# Exploring a minibinder against glutathione S-transferase U21

The surface this binder covers on Arabidopsis thaliana glutathione S-transferase U21 combines helices rich in aromatic side chains with loops bearing hydrophobic, polar and positively charged residues.

Target sequence: MAAEVILLGFWPSMFGMRTMIALEEKGVKYEYREEDVINNKSPLLLEMNPIHKTIPVLIHNGKPVLESLIQIQYIDEVWSDNNSFLPSDPYHRAQALFWADFIDKKEQLYVCGRKTWATKGEELEAANKEFIEILKTLQCELGEKPYFGGDKFGFVDIVLIGFYSWFPAYQKFGNFSIEPECLKLIAWGKRCMQRESVAKALPDSEKVVGYVLQLKKLYGIE

The starting minibinder, 65 residues long: MSRIERVLSQLPPEDREELRRIADAVFAEAYRRNGGPGASPAARREAVELALSKFDDWHFDKIMR

Predicted starting complex, target first:
């Protein structure tokens, strides 16, 4: 009997972590399938996402939903009990969508994070600085709230928290520290980790460090 | 080129083709700027590093997103 909900993922992807967290927060029963995205993408992955051939792919009753931000919103709408990720108020909803877009803009958090282990010299120093400035901007938006969603774990929290699992790798290879400048954001990350959904979806940071070492070898990076 | 060849040997065919495409474009530009195949050893090393950097960006994005 085929599972109603299947998630095709790749364990170190902060984008795949979003969809897993969303499913877990909603209490949705799903089958997780790990993809060998480097060497041997499954026939199912290629069938369900022929355009990009990438993860995450959410398959609901045999139909694919592509892109992690779209998947979170889809999950929120399909399992629309009174525990919504996005605010119903149009202004607060627009703010949540803005901050998700801010996090995912090209040449921001994701790219700066990669540069902490993939570059050196002046480029590395610039990437470290920009990474911290992005986090400080997000910390400012968090303010005194326990979550970006206010009193409840919400859409922006789901979008951001996967990056937390990579912080030790960024700091190790970039030779810099996040917490001195970003104390409230680190406290937020620890708070999110107390949630079963987050603890299940995020890998151990040591596993991420090991993975980055494998990538450096693959790419010929010292 | 041995660095590029070493990385190529570790990749499946689709990814190998992309690295070759990137490398060809980078070396073509380097040739154009330096007036031909007599580019200095430093210029050749710079071109290799650029090609690998562009490939790494493409590949990482492909596997993570």
């Amino acid at each position: 009997m085929a599972a109603e909900v299947i998630l095709l993922g790749f364990w170190p992807s902060m984008f795949g972590m979003r969809t897993m967290i969303a499913l877990e927060e909603k209490g949705v029963k799903y089958e997780y399938r790990e993809e060998d995205v480097i060497n041997n993408k499954s026939p199912l992955l290629l069938e369900m996402n022929p355009i990009h051939k990438t993860i995450p792919v959410l398959i609901h009753n045999g139909k694919p939903v592509l892109e992690s931000l779209i998947q979170i919103q889809y999950i929120d709408e399909v399992w629309s009990d009174n525990n919504s990720f996005l605010p119903s108020d149009p202004y607060h909803r627009a703010q949540a969508l803005f901050w998700a877009d801010f996090i995912d803009k090209k040449e921001q958090l994701y790219v700066c994070g990669r540069k902490t282990w993939a570059t050196k010299g002046e480029e590395l120093e610039a990437a470290n600085k920009e990474f911290i400035e992005i986090l400080k901007t997000l910390q400012c938006e968090l303010g005194e709230k326990p979550y970006f969603g206010g009193d409840k774990f919400g859409f922006v929290d789901i979008v951001l928290i996967g990056f937390y699992s990579w912080f030790p790798a960024y700091q190790k290879f970039g030779n810099f520290s996040i917490e001195p400048e970003c104390l409230k954001l680190i406290a937020w990350g620890k708070r999110c980790m107390q949630r079963e959904s987050v603890a299940k979806a995020l890998p151990d940071s040591e596993k991420v460090v090991g993975y980055v070492l494998q990538l450096k070898k693959l790419y010929g990076i010292e | 080129m041995s660095r590029i060849e070493r990385v190529l040997s570790q990749l499946p065919p689709e990814d190998r083709e992309e690295l070759r495409r990137i490398a060809d474009a980078v070396f073509a530009e380097a040739y154009r700027r330096n007036g031909g195949p007599g580019a200095s050893p430093a210029a050749r090393r710079e071109a290799v590093e650029l090609a690998l950097s562009k490939f790494d960006d493409w590949h990482f994005d492909k596997i993570m997103r």

All structures and binding outcomes here are computed rather than measured. Each mutant is made from the current lead, the best design so far, and compared with it.

## A30F and D57E

Problem: With A30F and D57E, would the binder be expected to hold the target more firmly?

Solution: Yes, and this mutant becomes the current lead. In binder helix 3, E57 still lies against target R114 but lacks the aspartate's salt bridge. Position 30, in helix 2, makes no lasting target contact either way. The contacts leave the gain unexplained, and neither mutation can be credited alone.

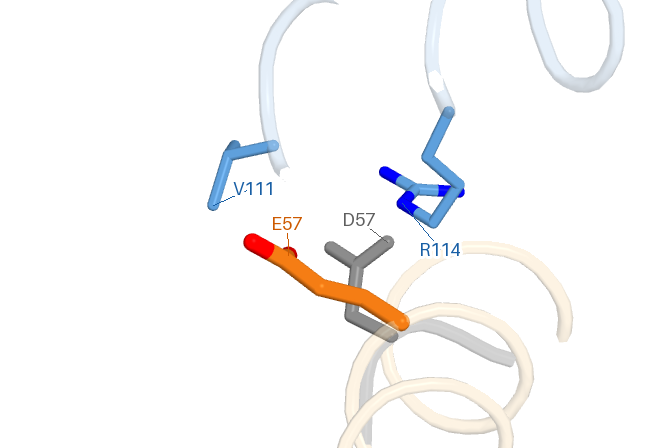
D57E beside target V111 and R114, with the old side chain gray, the new one orange and target residues blue. Throughout, dashed lines are the polar contacts of just the one model drawn; some don't hold up in repeat predictions, and the text doesn't count them.

## F60Q

Problem: Up, down or flat: where does F60Q send predicted binding?

Solution: Down. In binder helix 3, F60 nestles among target Y110, R114, W117, W166 and L215. Glutamine hydrogen-bonds to Y110 and Y219 but loses W166 and L215, suggesting that here the polar bonds do not repay the lost hydrophobic packing.

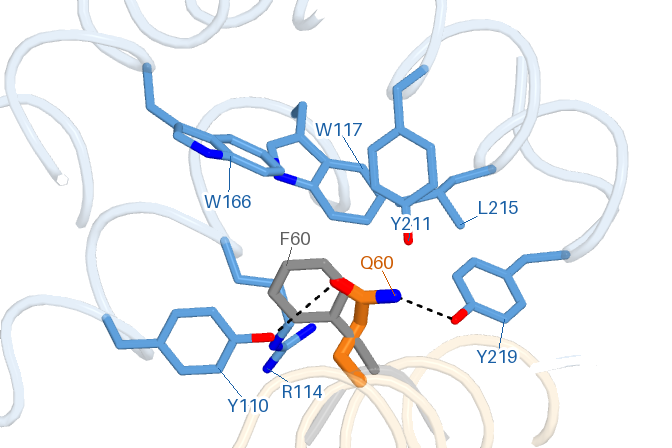
F60Q among target Y110, W117, W166, L215 and Y219.

## I63Y

Problem: Would I63Y strengthen the modelled grip?

Solution: No, it weakens it greatly. I63, in binder helix 3, fits against target F10, V37 and I38. With tyrosine the binder cannot be placed reliably, perhaps because the ring is too large for this hydrophobic patch.

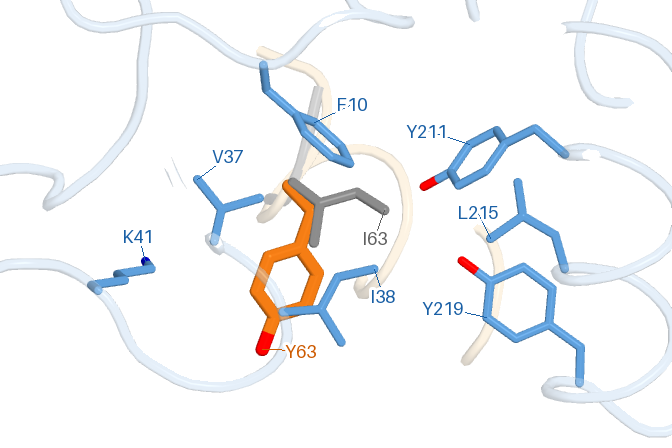
I63Y near target F10, V37 and I38.

## E57G and F60M

Problem: E57G with F60M would impair predicted recognition of the target. True?

Solution: True, severely. Glycine only grazes target R114, while methionine touches R114, W117 and Y219 but gives up the ring's packing against Y110, W166 and L215. The pair alone cannot show which mutation is responsible.

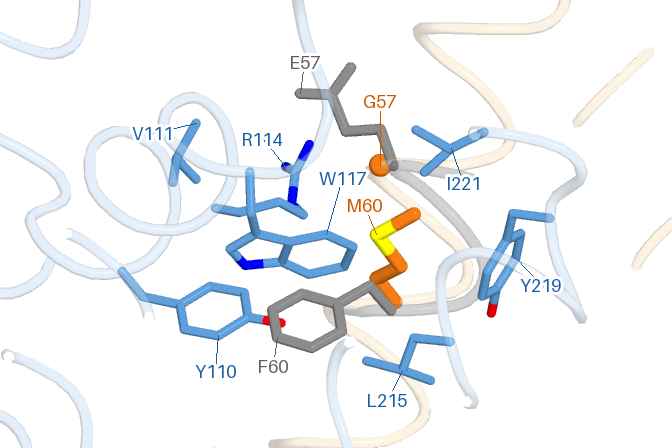
E57G and F60M near target Y110, R114, W117 and Y219.

## I63V

Problem: Is I63V predicted to improve on the current lead?

Solution: No, it is roughly equal, so isoleucine stays. Valine reaches the same target residues, F10, V37 and I38, so a slightly smaller branched hydrophobic side chain appears sufficient.

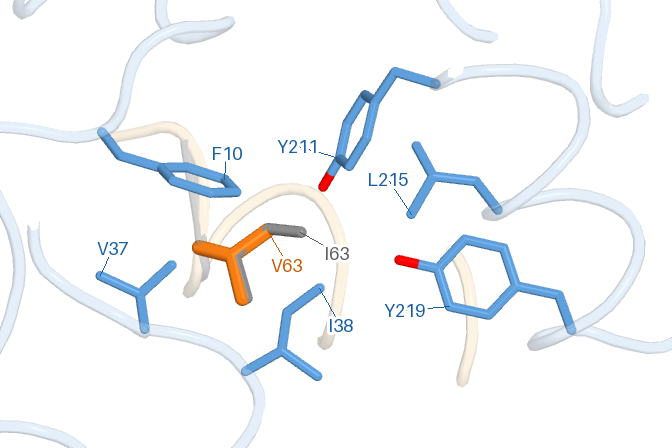
I63V beside target F10, V37 and I38.

## F60V and M64Y

Problem: Would the modelled binder hold on more firmly with F60V and M64Y?

Solution: No, far less firmly. M64, in binder helix 3, normally sits among target F10, P12, S13, M14, Y110 and W166. The mutant has no dependable placement. Shrinking one hydrophobic side chain while enlarging its neighbour may spoil the fit.

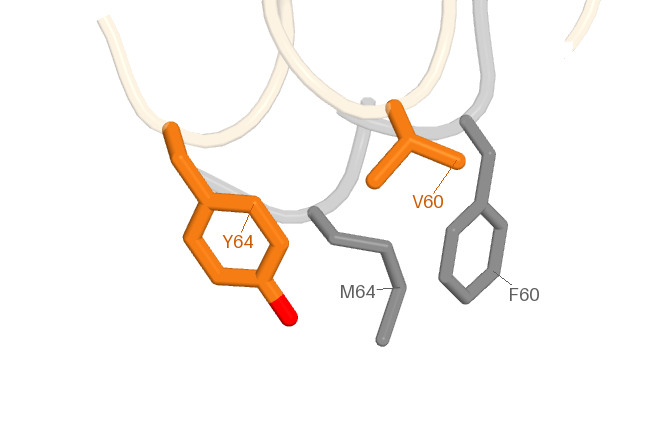
F60V and M64Y, with the old binder laid onto the new pose.

## D15F

Problem: Does predicted binding go up, go down or stay flat with D15F?

Solution: It goes down. In binder helix 2, phenylalanine presses against target I38, which aspartate only brushes. However, binder H59 loses I38, F55 loses target Y219, and R3 loses its hydrogen bond to target G220. The new contact seems to come at the expense of existing ones.

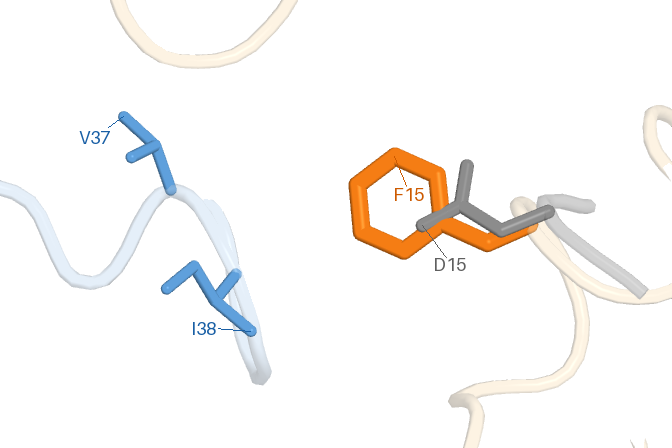
D15F beside target V37 and I38.

## G38T

Problem: Should we expect G38T to tighten the grip?

Solution: No, predicted binding stays about level, and glycine is kept. Neither residue in this binder loop engages the target consistently, which probably explains the indifference.

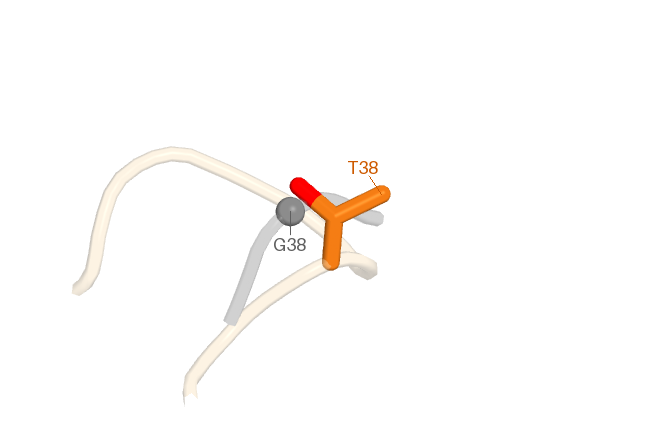
G38T, with no target residue close enough to draw.

## R65I

Problem: True or false: R65I would impair modelled recognition?

Solution: True, and greatly. The binder's terminal arginine rests against target F15 and Y110, and its backbone hydrogen-bonds to target T54. Isoleucine leaves the binding position uncertain; a short, branched side chain may suit this partly polar site poorly.

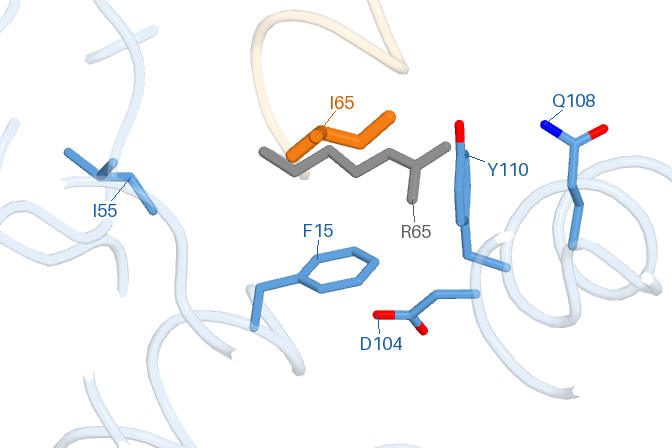
R65I near target F15, D104 and Y110.

## H59V

Problem: Is H59V a predicted improvement on the current lead?

Solution: No, a large step backward. H59, in binder helix 3, spans target I38 and Y219 and hydrogen-bonds to the tyrosine. Valine offers neither that reach nor a polar group, which may be why no convincing complex emerges.

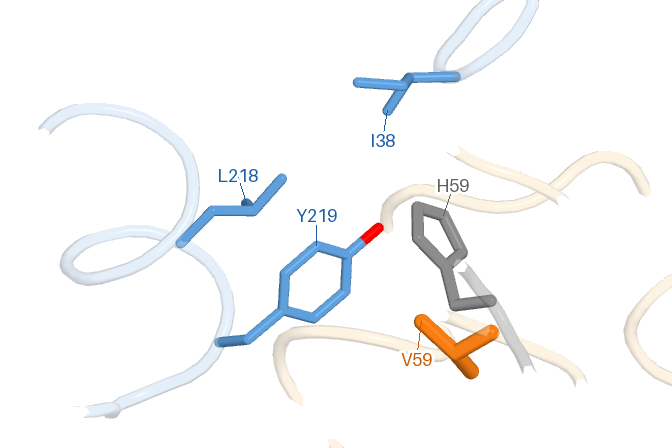
H59V beside target I38, L218 and Y219.

## K62Y

Problem: Would K62Y give a firmer hold in the model?

Solution: No, a looser one. In binder helix 3, tyrosine replaces a like-charge encounter with target K41 by a hydrogen bond and packing. Yet binder H59 loses target I38, and binder R65 loses target F15 and T54. Those losses plausibly outweigh the local relief.

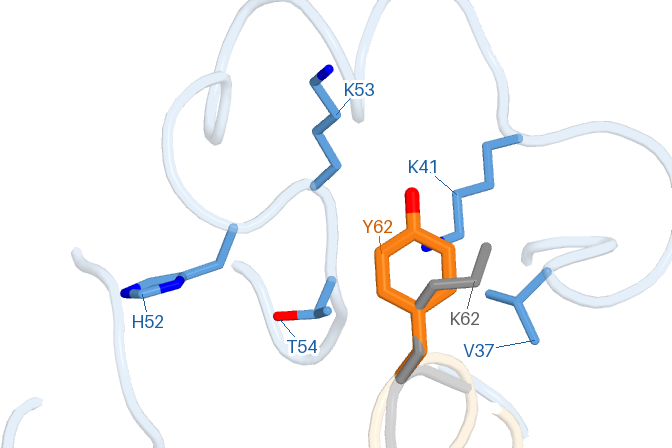
K62Y near target K41, H52 and T54.

## F60M

Problem: Up, down or flat: how does F60M affect computed binding?

Solution: Down. Methionine keeps target R114 and W117 but misses W166 and L215, so hydrophobicity alone apparently cannot replace the ring's shape. The drop is smaller than when E57G accompanies it.

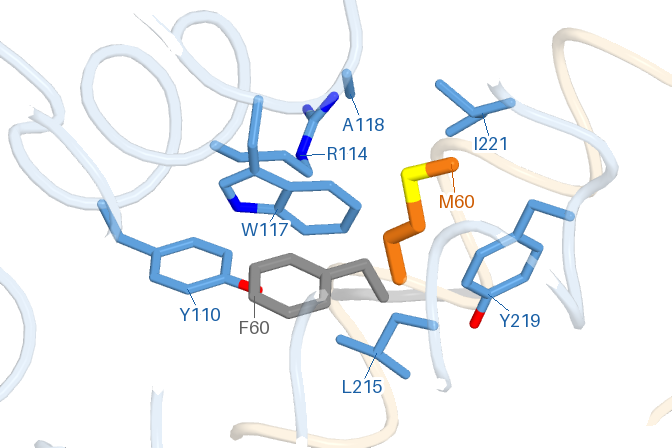
F60M among target Y110, R114, W117 and Y219.

## P12E and I63W

Problem: Would P12E with I63W strengthen the predicted grip?

Solution: No, it weakens it sharply, and the docking becomes unreliable. Binder P12, in a loop, only skims target I38 and N39. Tryptophan may overfill the site of binder I63, as suspected for tyrosine, although losing the rigid proline could also matter.

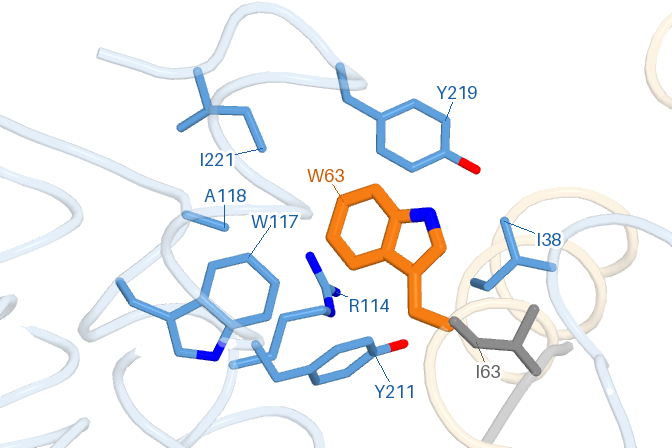
I63W with target I38, W117, Y211 and Y219.

## E57W and H59L

Problem: E57W with H59L would impair computed recognition. True?

Solution: True, by a wide margin, and the model settles on no trustworthy arrangement. Leucine cannot make histidine's hydrogen bond to target Y219, and tryptophan adds bulk where glutamate meets target R114. Either could contribute.

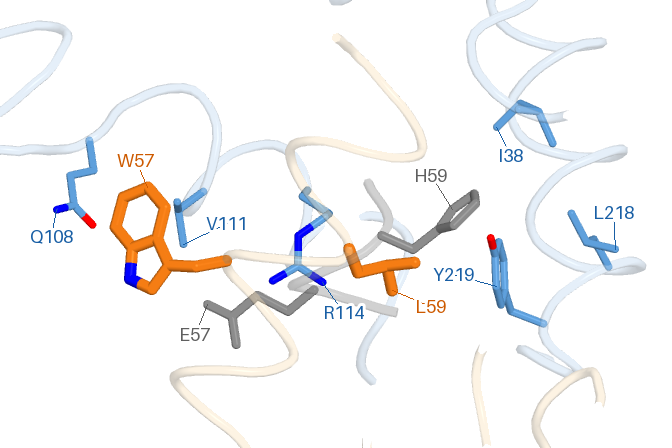
E57W and H59L near target I38, R114 and Y219.

## D15L

Problem: Is D15L expected to outperform the current lead?

Solution: No, it is a step backward. Leucine scarcely reaches target I38, while binder H59 and F55 lose target I38 and Y219 respectively. D15F shares these losses, hinting that a hydrophobic residue here disturbs the seating of helix 3.

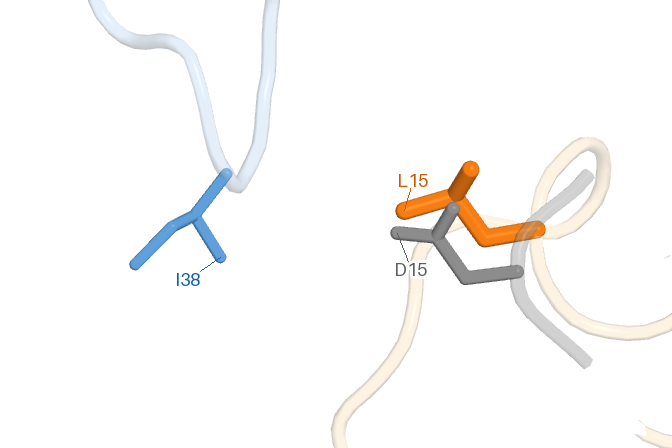
D15L beside target I38.

## V7Q and H59F

Problem: Given V7Q and H59F, would the predicted hold be firmer?

Solution: No, much weaker. In binder helix 1, glutamine largely gives up valine's packing against target Y219. Phenylalanine lies against target R114, W117, Y219 and I221, without histidine's I38 contact or hydrogen bond. The whole binder shifts, and the mutations' effects cannot be separated.

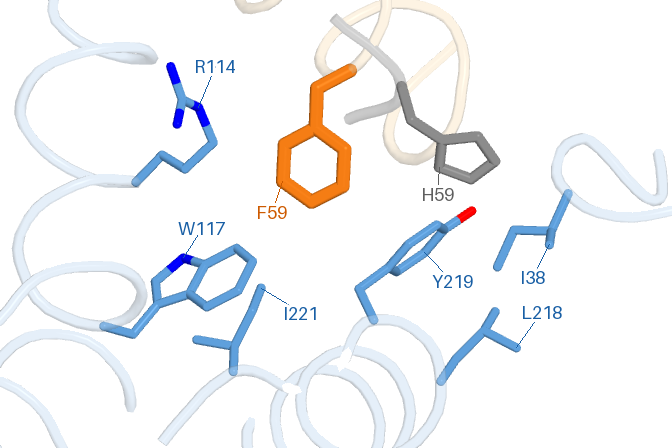
H59F among target I38, R114, W117 and Y219.

## H59D and M64F

Problem: Is modelled binding up, down or flat with H59D and M64F?

Solution: Far down, with no credible placement of the binder. Aspartate would bring a charge beside the target's hydrophobic I38, and a rigid phenylalanine may not fit where flexible methionine does.

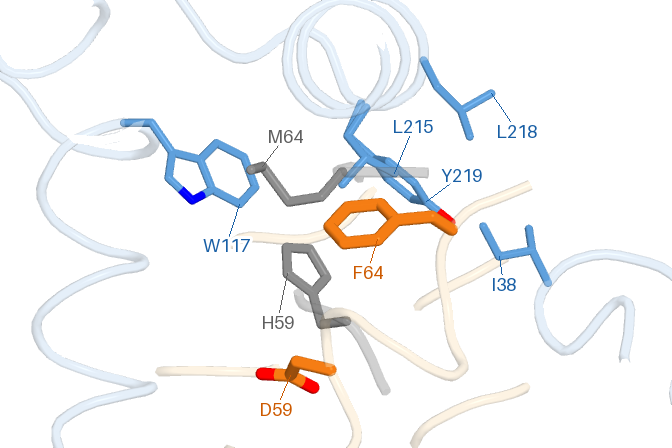
H59D and M64F with target I38, W117 and Y219, the old binder laid onto the new pose.

## E57G

Problem: Would E57G alone strengthen the computed grip?

Solution: Yes, slightly, and this mutant becomes the current lead. Glycine surrenders most contact with target R114, and the backbone hydrogen bond to target T54 passes from binder R65 to K62. That exchange also occurs in mutants that gain nothing, so the contacts do not explain the improvement.

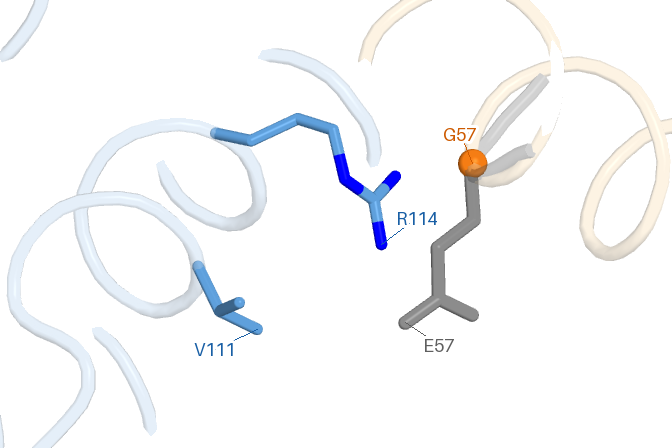
E57G beside target V111 and R114.

## D56A and F60Q

Problem: D56A with F60Q would impair predicted recognition. True?

Solution: Not true; it is predicted to improve, and both mutations are kept. In binder helix 3, alanine retains packing against target Y219 but loses the salt bridge to target R114, which now pairs with binder D61. Q60 touches target R114, W117 and L215 and hydrogen-bonds to Y219, while binder S53 gains a hydrogen bond to the backbone of target A118.

F60Q fares worse alongside D56 and E57, so smaller, uncharged neighbours may let glutamine settle better. D56A is never tested alone, so its share is unknown.

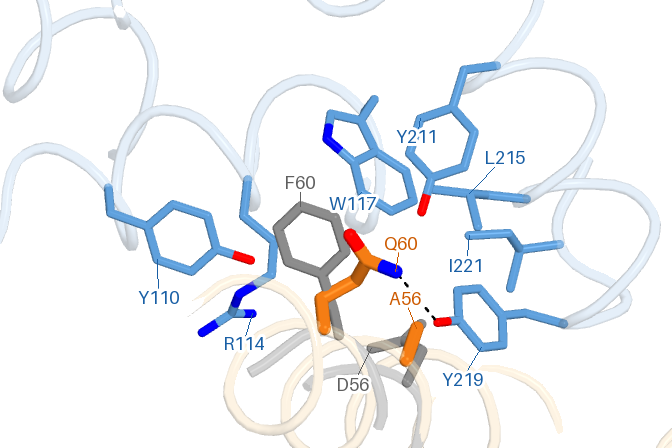
D56A and F60Q among target R114, W117, L215 and Y219.

## The resulting design

The best design overall carries A30F, D56A, D57G and F60Q relative to the start. It is predicted to bind far better, with a confidently modelled interface.

Its sequence: MSRIERVLSQLPPEDREELRRIADAVFAEFYRRNGGPGASPAARREAVELALSKFAGWHQDKIMR

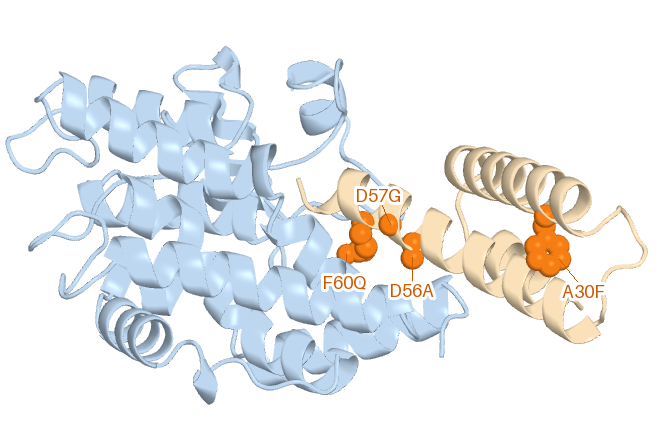
The final complex, with the target pale blue, the binder pale orange and side chains that differ from the start as orange spheres.

## What this target wants

The predictions favor an interface carried by binder helix 3. Position 59 prefers histidine, spanning target I38 and Y219 and hydrogen-bonding to the latter. Position 63 suits isoleucine or valine against target F10, V37 and I38. Methionine at 64 fills the site beside target Y110 and W166, though its replacements are tested only in pairs.

Position 60 depends on context. Phenylalanine beats glutamine and methionine when 56 and 57 are acidic, but the best combination is A56, G57 and Q60, with binder D61 pairing with target R114.

The predictions argue against large aromatics at binder positions 63 and 64, hydrophobic replacements for D15, tyrosine at 62 and isoleucine in place of R65. They also caution against gaining a local contact while loosening the binder's packing against target I38 and Y219.